# Varying a minibinder against a DUF7661 domain-containing protein

The target is a DUF7661 domain-containing protein from Gammaproteobacteria.

Target sequence: MSSSMKVNVFGKIMLAECKDGIWTLYIDSETSIKRPIRDFVVPPFLDEDELLTYLDDMYHEHATATHPNVFRIE

Starting minibinder, 84 residues: NLSKAEKRKRLKLYKNFLEWQVELFEAAGLLTEEARKEMEEMIAELQKAYDNKGASSKEMEEVLEKAIKVMRKYSRIYLKAMSQ

Predicted structure:
Amino acid sequence: MSSSMKVNVFGKIMLAECKDGIWTLYIDSETSIKRPIRDFVVPPFLDEDELLTYLDDMYHEHATATHPNVFRIE
Amino acid sequence: NLSKAEKRKRLKLYKNFLEWQVELFEAAGLLTEEARKEMEEMIAELQKAYDNKGASSKEMEEVLEKAIKVMRKYSRIYLKAMSQ
């Protein structure tokens, strides 16, 4: 079974796809070509809430007053 | 602000992450003695903090921040090695 969610990571929009229990992260580009994110390895065992926690912690240096957190947008 | 219960969940999550990361490095032939020592010491610190039911919120935060630095460090090393 596969699923996906769109997340706002401190203002940067990412697409997270979970296929067969494996997460892959992409930069969501307006030009339609998804670019895989290679900033961090993503463990295969994370659930959705754990993934959001992981992204918040790994990218926390990018937090700003206008973009203070990580959250799911769809 | 995160509750103590939420911080305890993070201690366990990051311990599991680092255990997986050691296995990842070993499988890739990247697990040097230095890398093993640093990651396994961090795993032990996470376990110790998790086992300490009396740990303060600040004590847990300090361990979590240290863990995140180690996780980031070795994640970047892995991805750089795989890009060559």

All structures here are computed rather than measured, as is every verdict on whether a change strengthens, weakens or preserves binding.

## R10Q

After R10Q, the predicted affinity for the target is lower than that of the starting design, our baseline. In the binder's first helix, R10 lies against target T53 and forms a salt bridge with target D57. Glutamine is shorter and uncharged, so it probably suits this acidic surface less well, though the mutant cannot be placed on the target reliably enough to check. We keep R10.

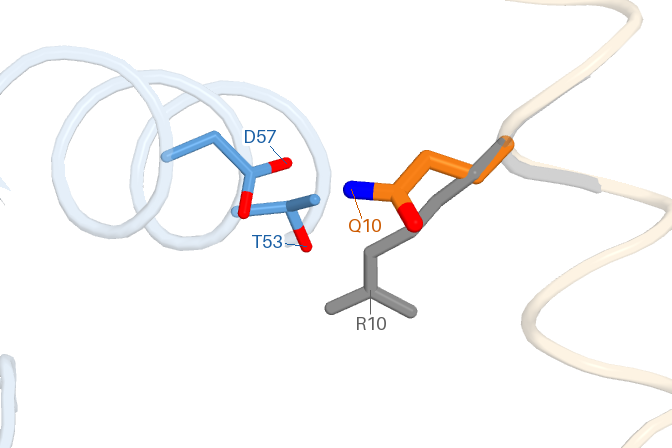
R10Q overlaid on the baseline pose near target T53 and D57, with the old side chain gray, the new one orange and target residues blue. In every panel, a dashed line is a polar contact in that particular model; a bond that most other predictions lack is treated as absent in the text.

## R72L

R72L is predicted to be binding-neutral. From the binder's third helix, R72 rests on target F40 and M58 and hydrogen-bonds to the target backbone at D57 and M58. Leucine cannot make those bonds, but it still reaches F40 and M58. The arginine's hydrogen bonds therefore seem dispensable, and with nothing gained, the baseline stays.

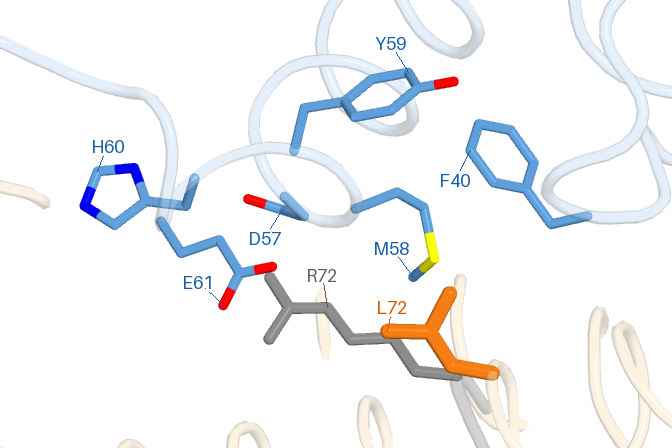
R72L beside target F40, D57, M58 and E61.

## L24A

The L24A mutant's modelled grip on the target is no tighter or looser than before. L24, in helix 1, only grazes target V41, and alanine makes no lasting contact. Elsewhere, binder S75 meets V41, while binder N16 and W20 leave target F45 and binder F17 leaves target Y54. Position 24 appears peripheral in this design, and leucine is retained.

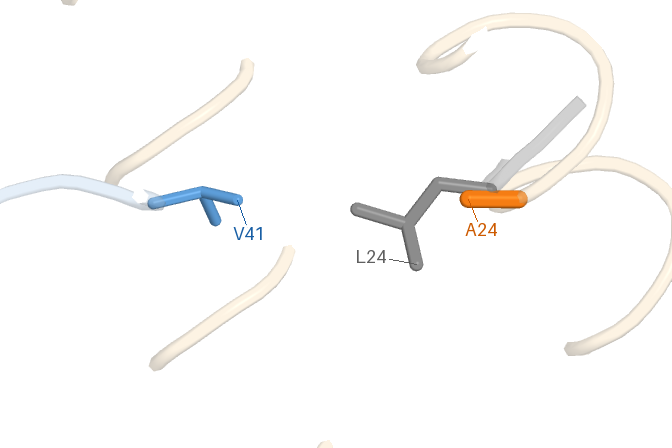
L24A beside target V41.

## R72A

With R72A in place, the binder is expected to bind about as well as the baseline. Alanine still touches target F40, but gives up the contact with target M58 and the hydrogen bonds to the target backbone. Trimming a side chain this far is a useful test of its worth, and R72 seems to contribute less than its contacts suggest. The change is not carried forward.

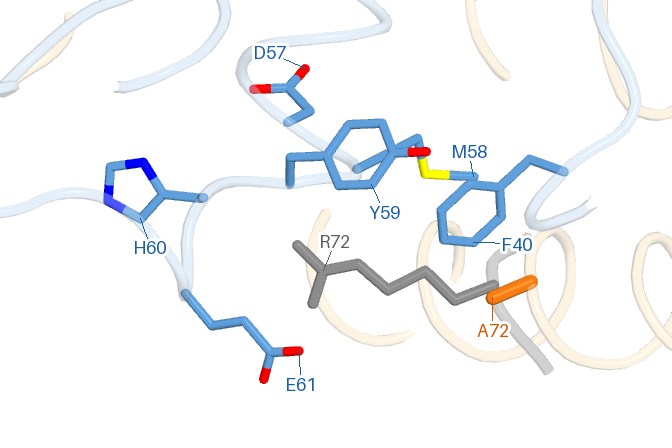
R72A with target F40 and the stretch from D57 to E61.

## N16E

The N16E mutant shows essentially unchanged predicted binding. Asparagine and glutamate both lean from helix 1 against F45, in a target loop. The added negative charge finds no partner on the target, which may be why it matters so little. The baseline keeps N16.

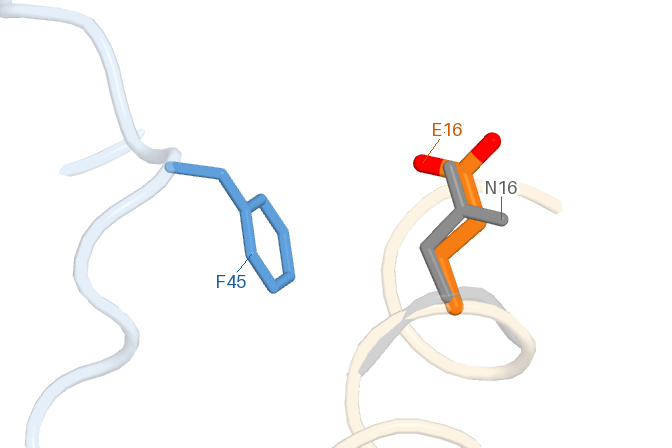
N16E beside target F45.

## L13F

After L13F, the computed affinity is about the same. L13, in helix 1, sits against E50 and T53 on a target helix, whereas phenylalanine reaches target L46. Binder R76 gains contact with target F40, but binder N16 and W20 lose target F45 and binder I68 loses target M58. A larger hydrophobic residue seems to fit by trading contacts, and we stay with leucine.

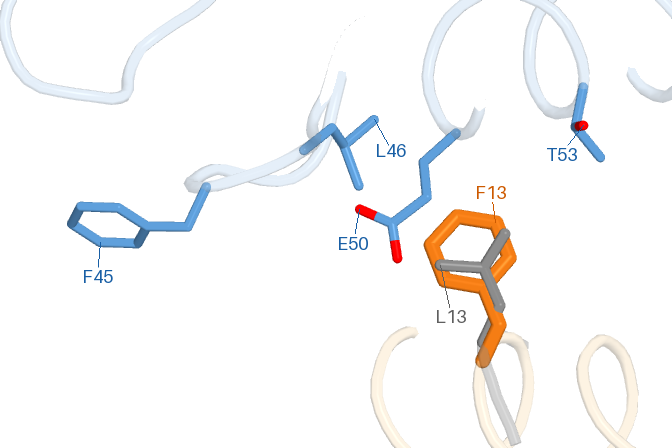
L13F among target F45, L46, E50 and T53.

## Y14V

Y14V is neutral for predicted binding. The tyrosine, in helix 1, lies against target D57 and hydrogen-bonds to it, while valine hardly reaches it. Binder R10 gains a salt bridge with target D56, as binder N16 and W20 slip off target F45 and binder I68 off target M58. The new ion pair may offset these losses, or they may simply cost little. The baseline is unchanged.

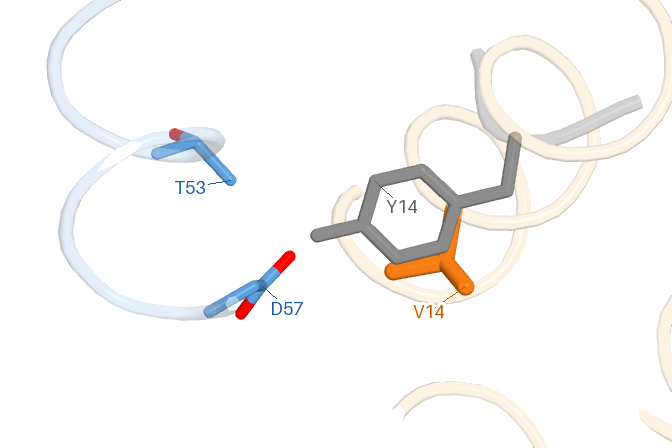
Y14V near target T53 and D57.

## L13K

The L13K mutant's predicted grip is looser than the baseline's. Leucine contacts target E50 and T53, but the lysine version has no dependable bound structure to compare. A positive charge near E50 might look attractive. However, since phenylalanine is tolerated, a reasonable inference is that this site prefers a nonpolar residue, which avoids the cost of stripping water from a charge. L13 stays.

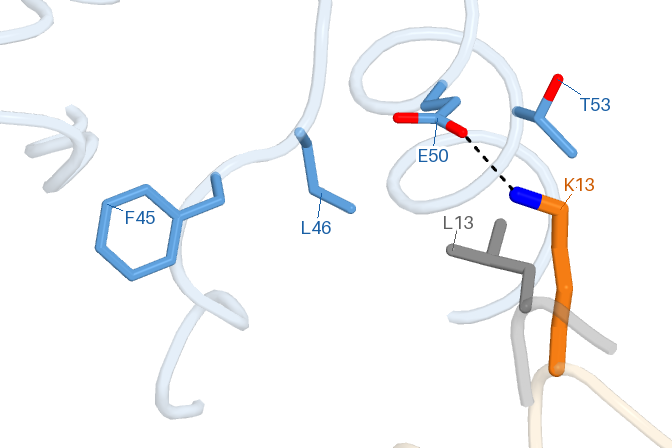
L13K with target F45, L46, E50 and T53.

## R72I and L79Y

With R72I and L79Y together in helix 3, the binder is predicted to bind much as before. I72 keeps target M58 but loses target F40 and the backbone hydrogen bonds. Y79 covers the same target loop residues as leucine, namely R38, F40 and V41, and binder F17 and S75 pick up contacts with V41. The larger ring brings no evident benefit in this pairing, and neither change is adopted.

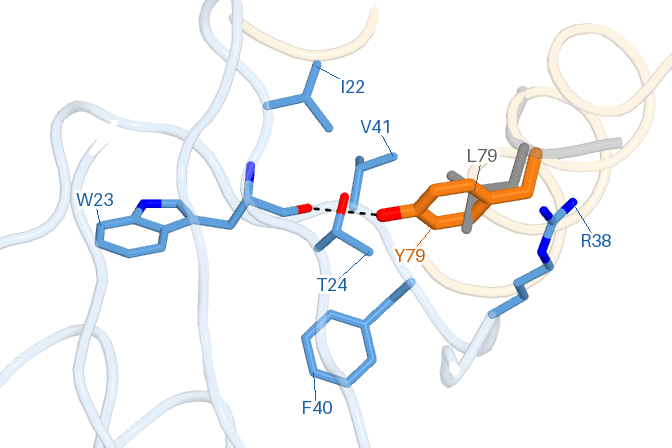
L79Y near target R38, F40 and V41, with the old binder overlaid on the new pose.

## Y14R

The Y14R mutant shows no real shift in computed binding. Arginine stays against target D57 and replaces the tyrosine's hydrogen bond with a salt bridge. Binder R10 also pairs with target D56, while binder N16 loses target F45. Salt bridges often add little because they compete with water, which could apply here. Y14 remains in the baseline.

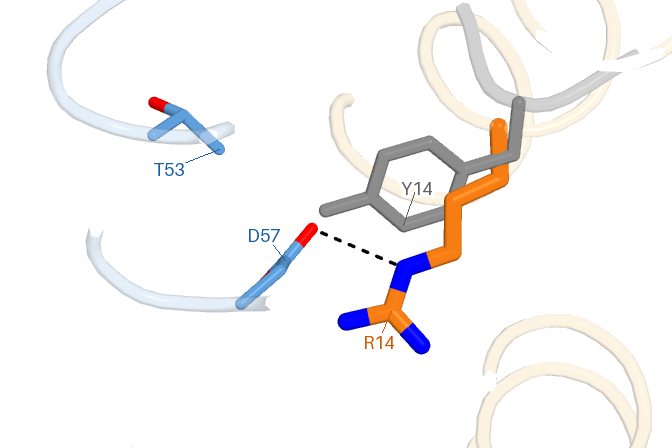
Y14R beside target T53 and D57.

## I68N and R72A

After I68N and R72A, the predicted affinity is lower. In the baseline, both of these helix 3 residues rest on target M58; the mutant's placement is too uncertain to assign contacts. Because R72A alone is neutral, suspicion falls on I68N or on the combination. A polar asparagine beside a small alanine may leave the methionine poorly covered. Both changes are dropped.

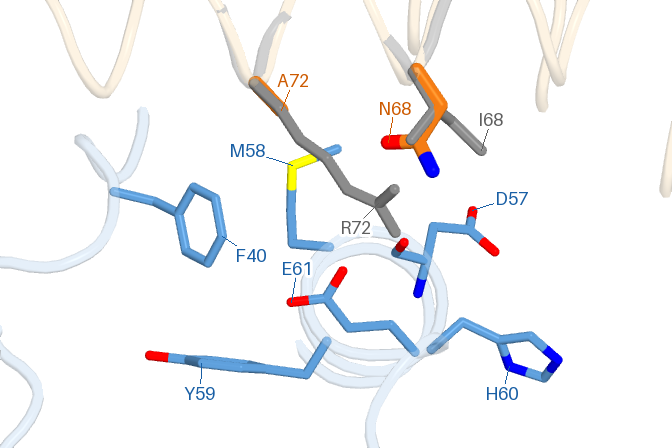
I68N and R72A overlaid on the baseline pose near target F40, D57 and M58.

## F17I

F17I is a large gain for predicted binding. Phenylalanine, in helix 1, contacts target P43 and Y54. Isoleucine keeps these and adds target F45 and L46, so its smaller, branched shape seems to fit this hydrophobic patch better than a flat ring.

Binder R76 also meets target F40. The gain comes even though binder R10 loses its salt bridge to target D57, binder Y14 no longer lies against that aspartate, and binder I68 leaves target M58. The F17I mutant becomes the baseline.

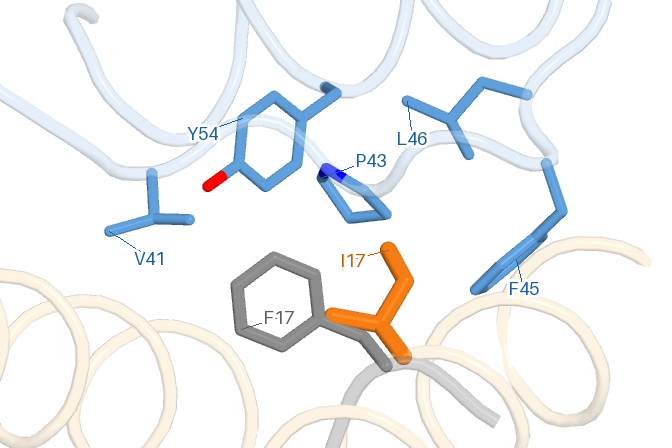
F17I among target V41, P43, F45, L46 and Y54.

## R72Y and S75V

The mutant carrying R72Y and S75V has a modelled grip much like the new baseline's. Y72 holds target M58 but loses target F40 and the backbone hydrogen bonds. Also in helix 3, S75 touches F40 and hydrogen-bonds to the backbone of target V41, whereas valine turns to target M58 and Y59.

Binder I17, I68 and R76 lose touch with target L46, D57 and F40, respectively. The valine's nonpolar contacts may compensate, but the effects of the two changes cannot be separated. Neither is kept.

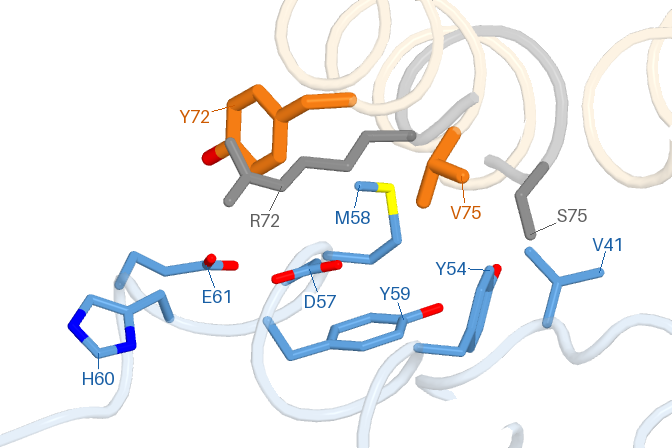
R72Y and S75V near target V41, D57, M58 and Y59.

## L13R

With L13R in place, the binder is expected to bind less well. Arginine keeps target E50 but loses target T53, and binder I17 comes away from target L46. Binder R10 regains its salt bridge to target D57, and binder L24 and L79 meet target V41 and R38, respectively, yet these do not make up the difference. As with lysine, a long, positive side chain seems ill-suited to position 13, so leucine stays.

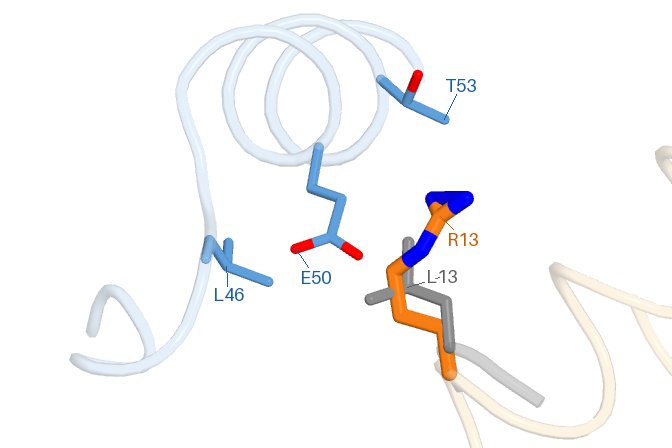
L13R beside target L46, E50 and T53.

## N16R

The N16R mutant shows about the same predicted binding as the baseline. Arginine lies against target F45 just as asparagine does, though binder I17 loses target L46. Neutral, negative and positive side chains have now all made this contact with F45, suggesting that charge matters little here. We keep N16.

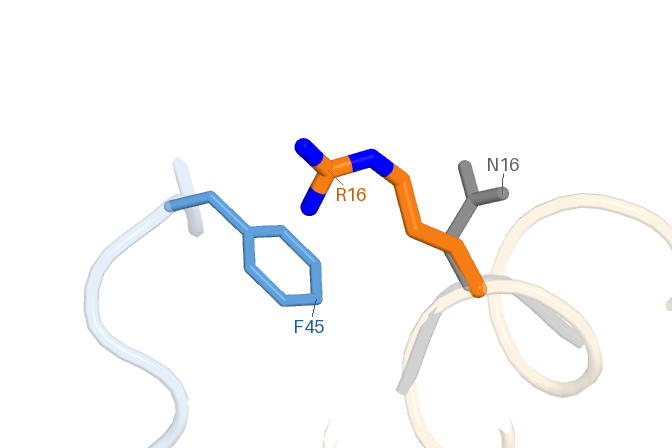
N16R next to target F45.

## S75G

After S75G, the computed affinity is lower. Glycine loses the serine's contact with target F40 and its hydrogen bond to the backbone of target V41. Binder R72 and R76 also leave F40, and R72 loses its bond to the backbone of target M58. Valine is tolerated here alongside R72Y, so the likely problem is having no side chain at all, which can leave a gap and loosen a helix. S75 is retained.

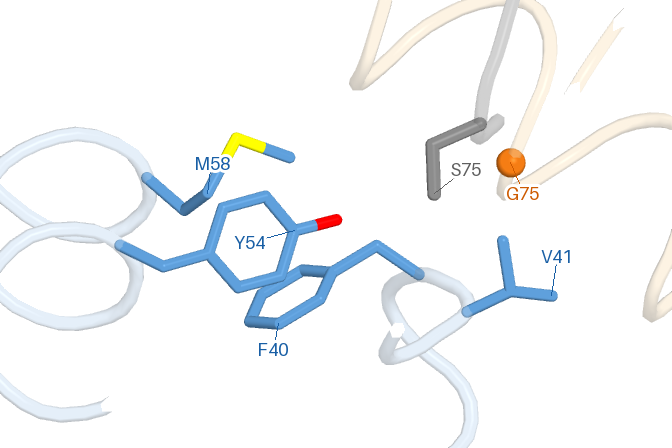
S75G among target F40, V41, Y54 and M58.

## L79V

L79V is a gain for predicted binding. In the current baseline, L79 contacts target D39, F40 and V41. Valine keeps F40 and V41 and exchanges D39 for target R38, while binder L24 settles against V41. A shorter side chain may let this target loop sit more snugly against helices 1 and 3. L79V joins F17I in the baseline.

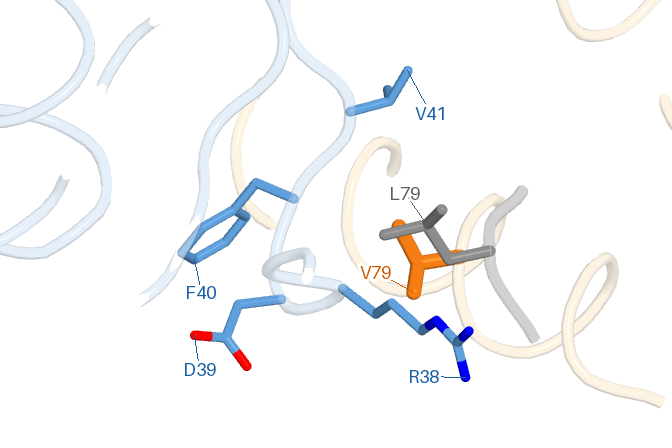
L79V beside target R38, D39, F40 and V41.

## V79I

The V79I mutant's predicted grip is neither tighter nor looser than before. Isoleucine touches target R38, F40 and V41, just as valine does. Both side chains branch close to the backbone, and the extra carbon apparently adds nothing useful. V79 stays.

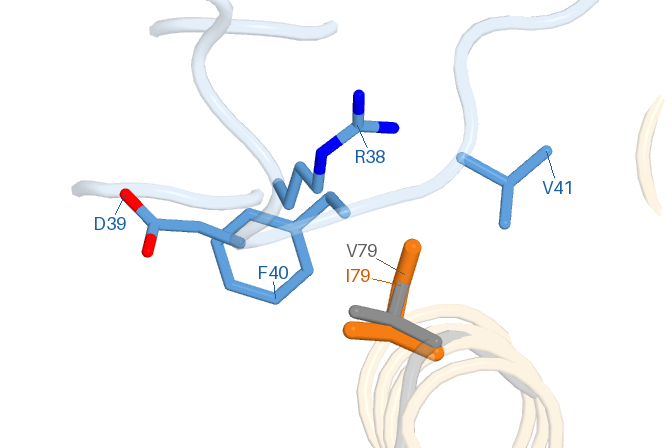
V79I with target residues R38 to V41.

## Q21L and R72Q

With Q21L and R72Q in place, the binder is predicted to bind better. Q21, in helix 1, has no persistent target contact, and leucine only brushes target V41. Q72 keeps the contact with target M58 and the hydrogen bond to the backbone of target D57, but loses target F40 and the bond to M58's backbone, which binder R76 takes over.

Binder S75 and R76 both leave F40, and S75 now bonds to V41 backbone to backbone. This rearrangement may seat helix 3 better, but the contacts give no clear explanation, and neither change is tested alone. Both are carried forward.

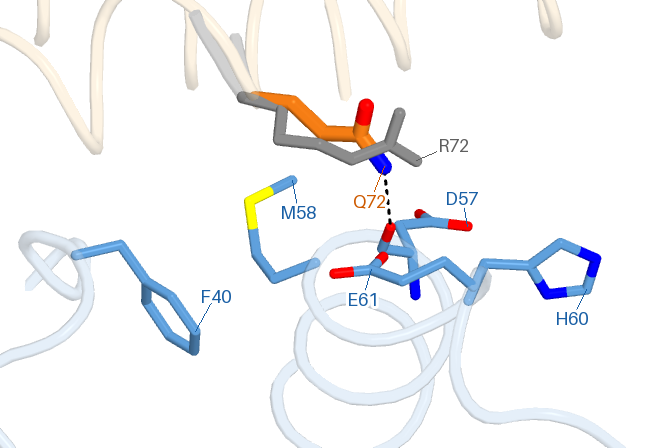
R72Q near target F40, D57, M58 and E61.

## The resulting design

The best design overall carries F17I, Q21L, R72Q and L79V. Its predicted binding is far better than that of the start, and its interface is modelled with confidence.

Final sequence: NLSKAEKRKRLKLYKNILEWLVELFEAAGLLTEEARKEMEEMIAELQKAYDNKGASSKEMEEVLEKAIKVMQKYSRIYVKAMSQ

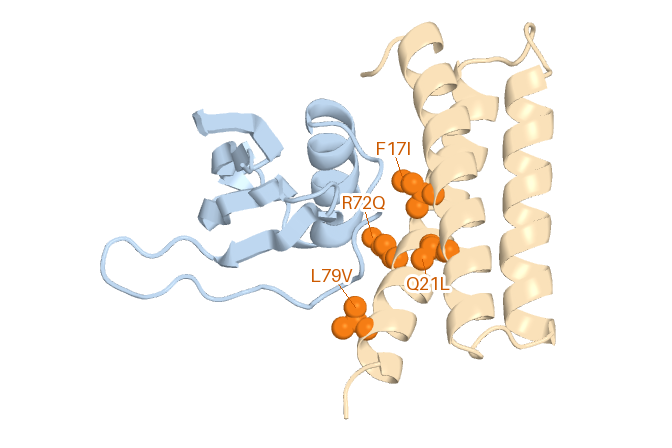
The whole final complex, with the target pale blue, the binder pale orange and the side chains that differ from the start as orange spheres.

## What this target wants from a binder

The predictions favor well-fitted hydrophobic side chains along the target loop from R38 to L46. The clearest preference is for isoleucine over phenylalanine at binder position 17, against target P43, F45, L46 and Y54. At binder position 79, valine or isoleucine suits target R38, F40 and V41. Binder W20 spans target V41 to F45, and binder L24 and Y78 adjoin V41, though W20 and Y78 are never varied.

Along the target's helical surface, the predictions favor a nonpolar residue at binder position 13 and arginine over glutamine at position 10, even though the final R10 touches target T53 without a salt bridge. Binder M71 and Q72 cover target M58. Position 72 accepts many side chains, and glutamine there is favored when paired with leucine at 21. Binder position 75 appears to need a side chain, while positions 14 and 16 are permissive.

The changes to avoid, by these predictions, are a positive charge at binder position 13, glutamine at 10, glycine at 75, and asparagine at 68 together with alanine at 72. Across the series, the shape of nonpolar side chains seems to count for more than added salt bridges.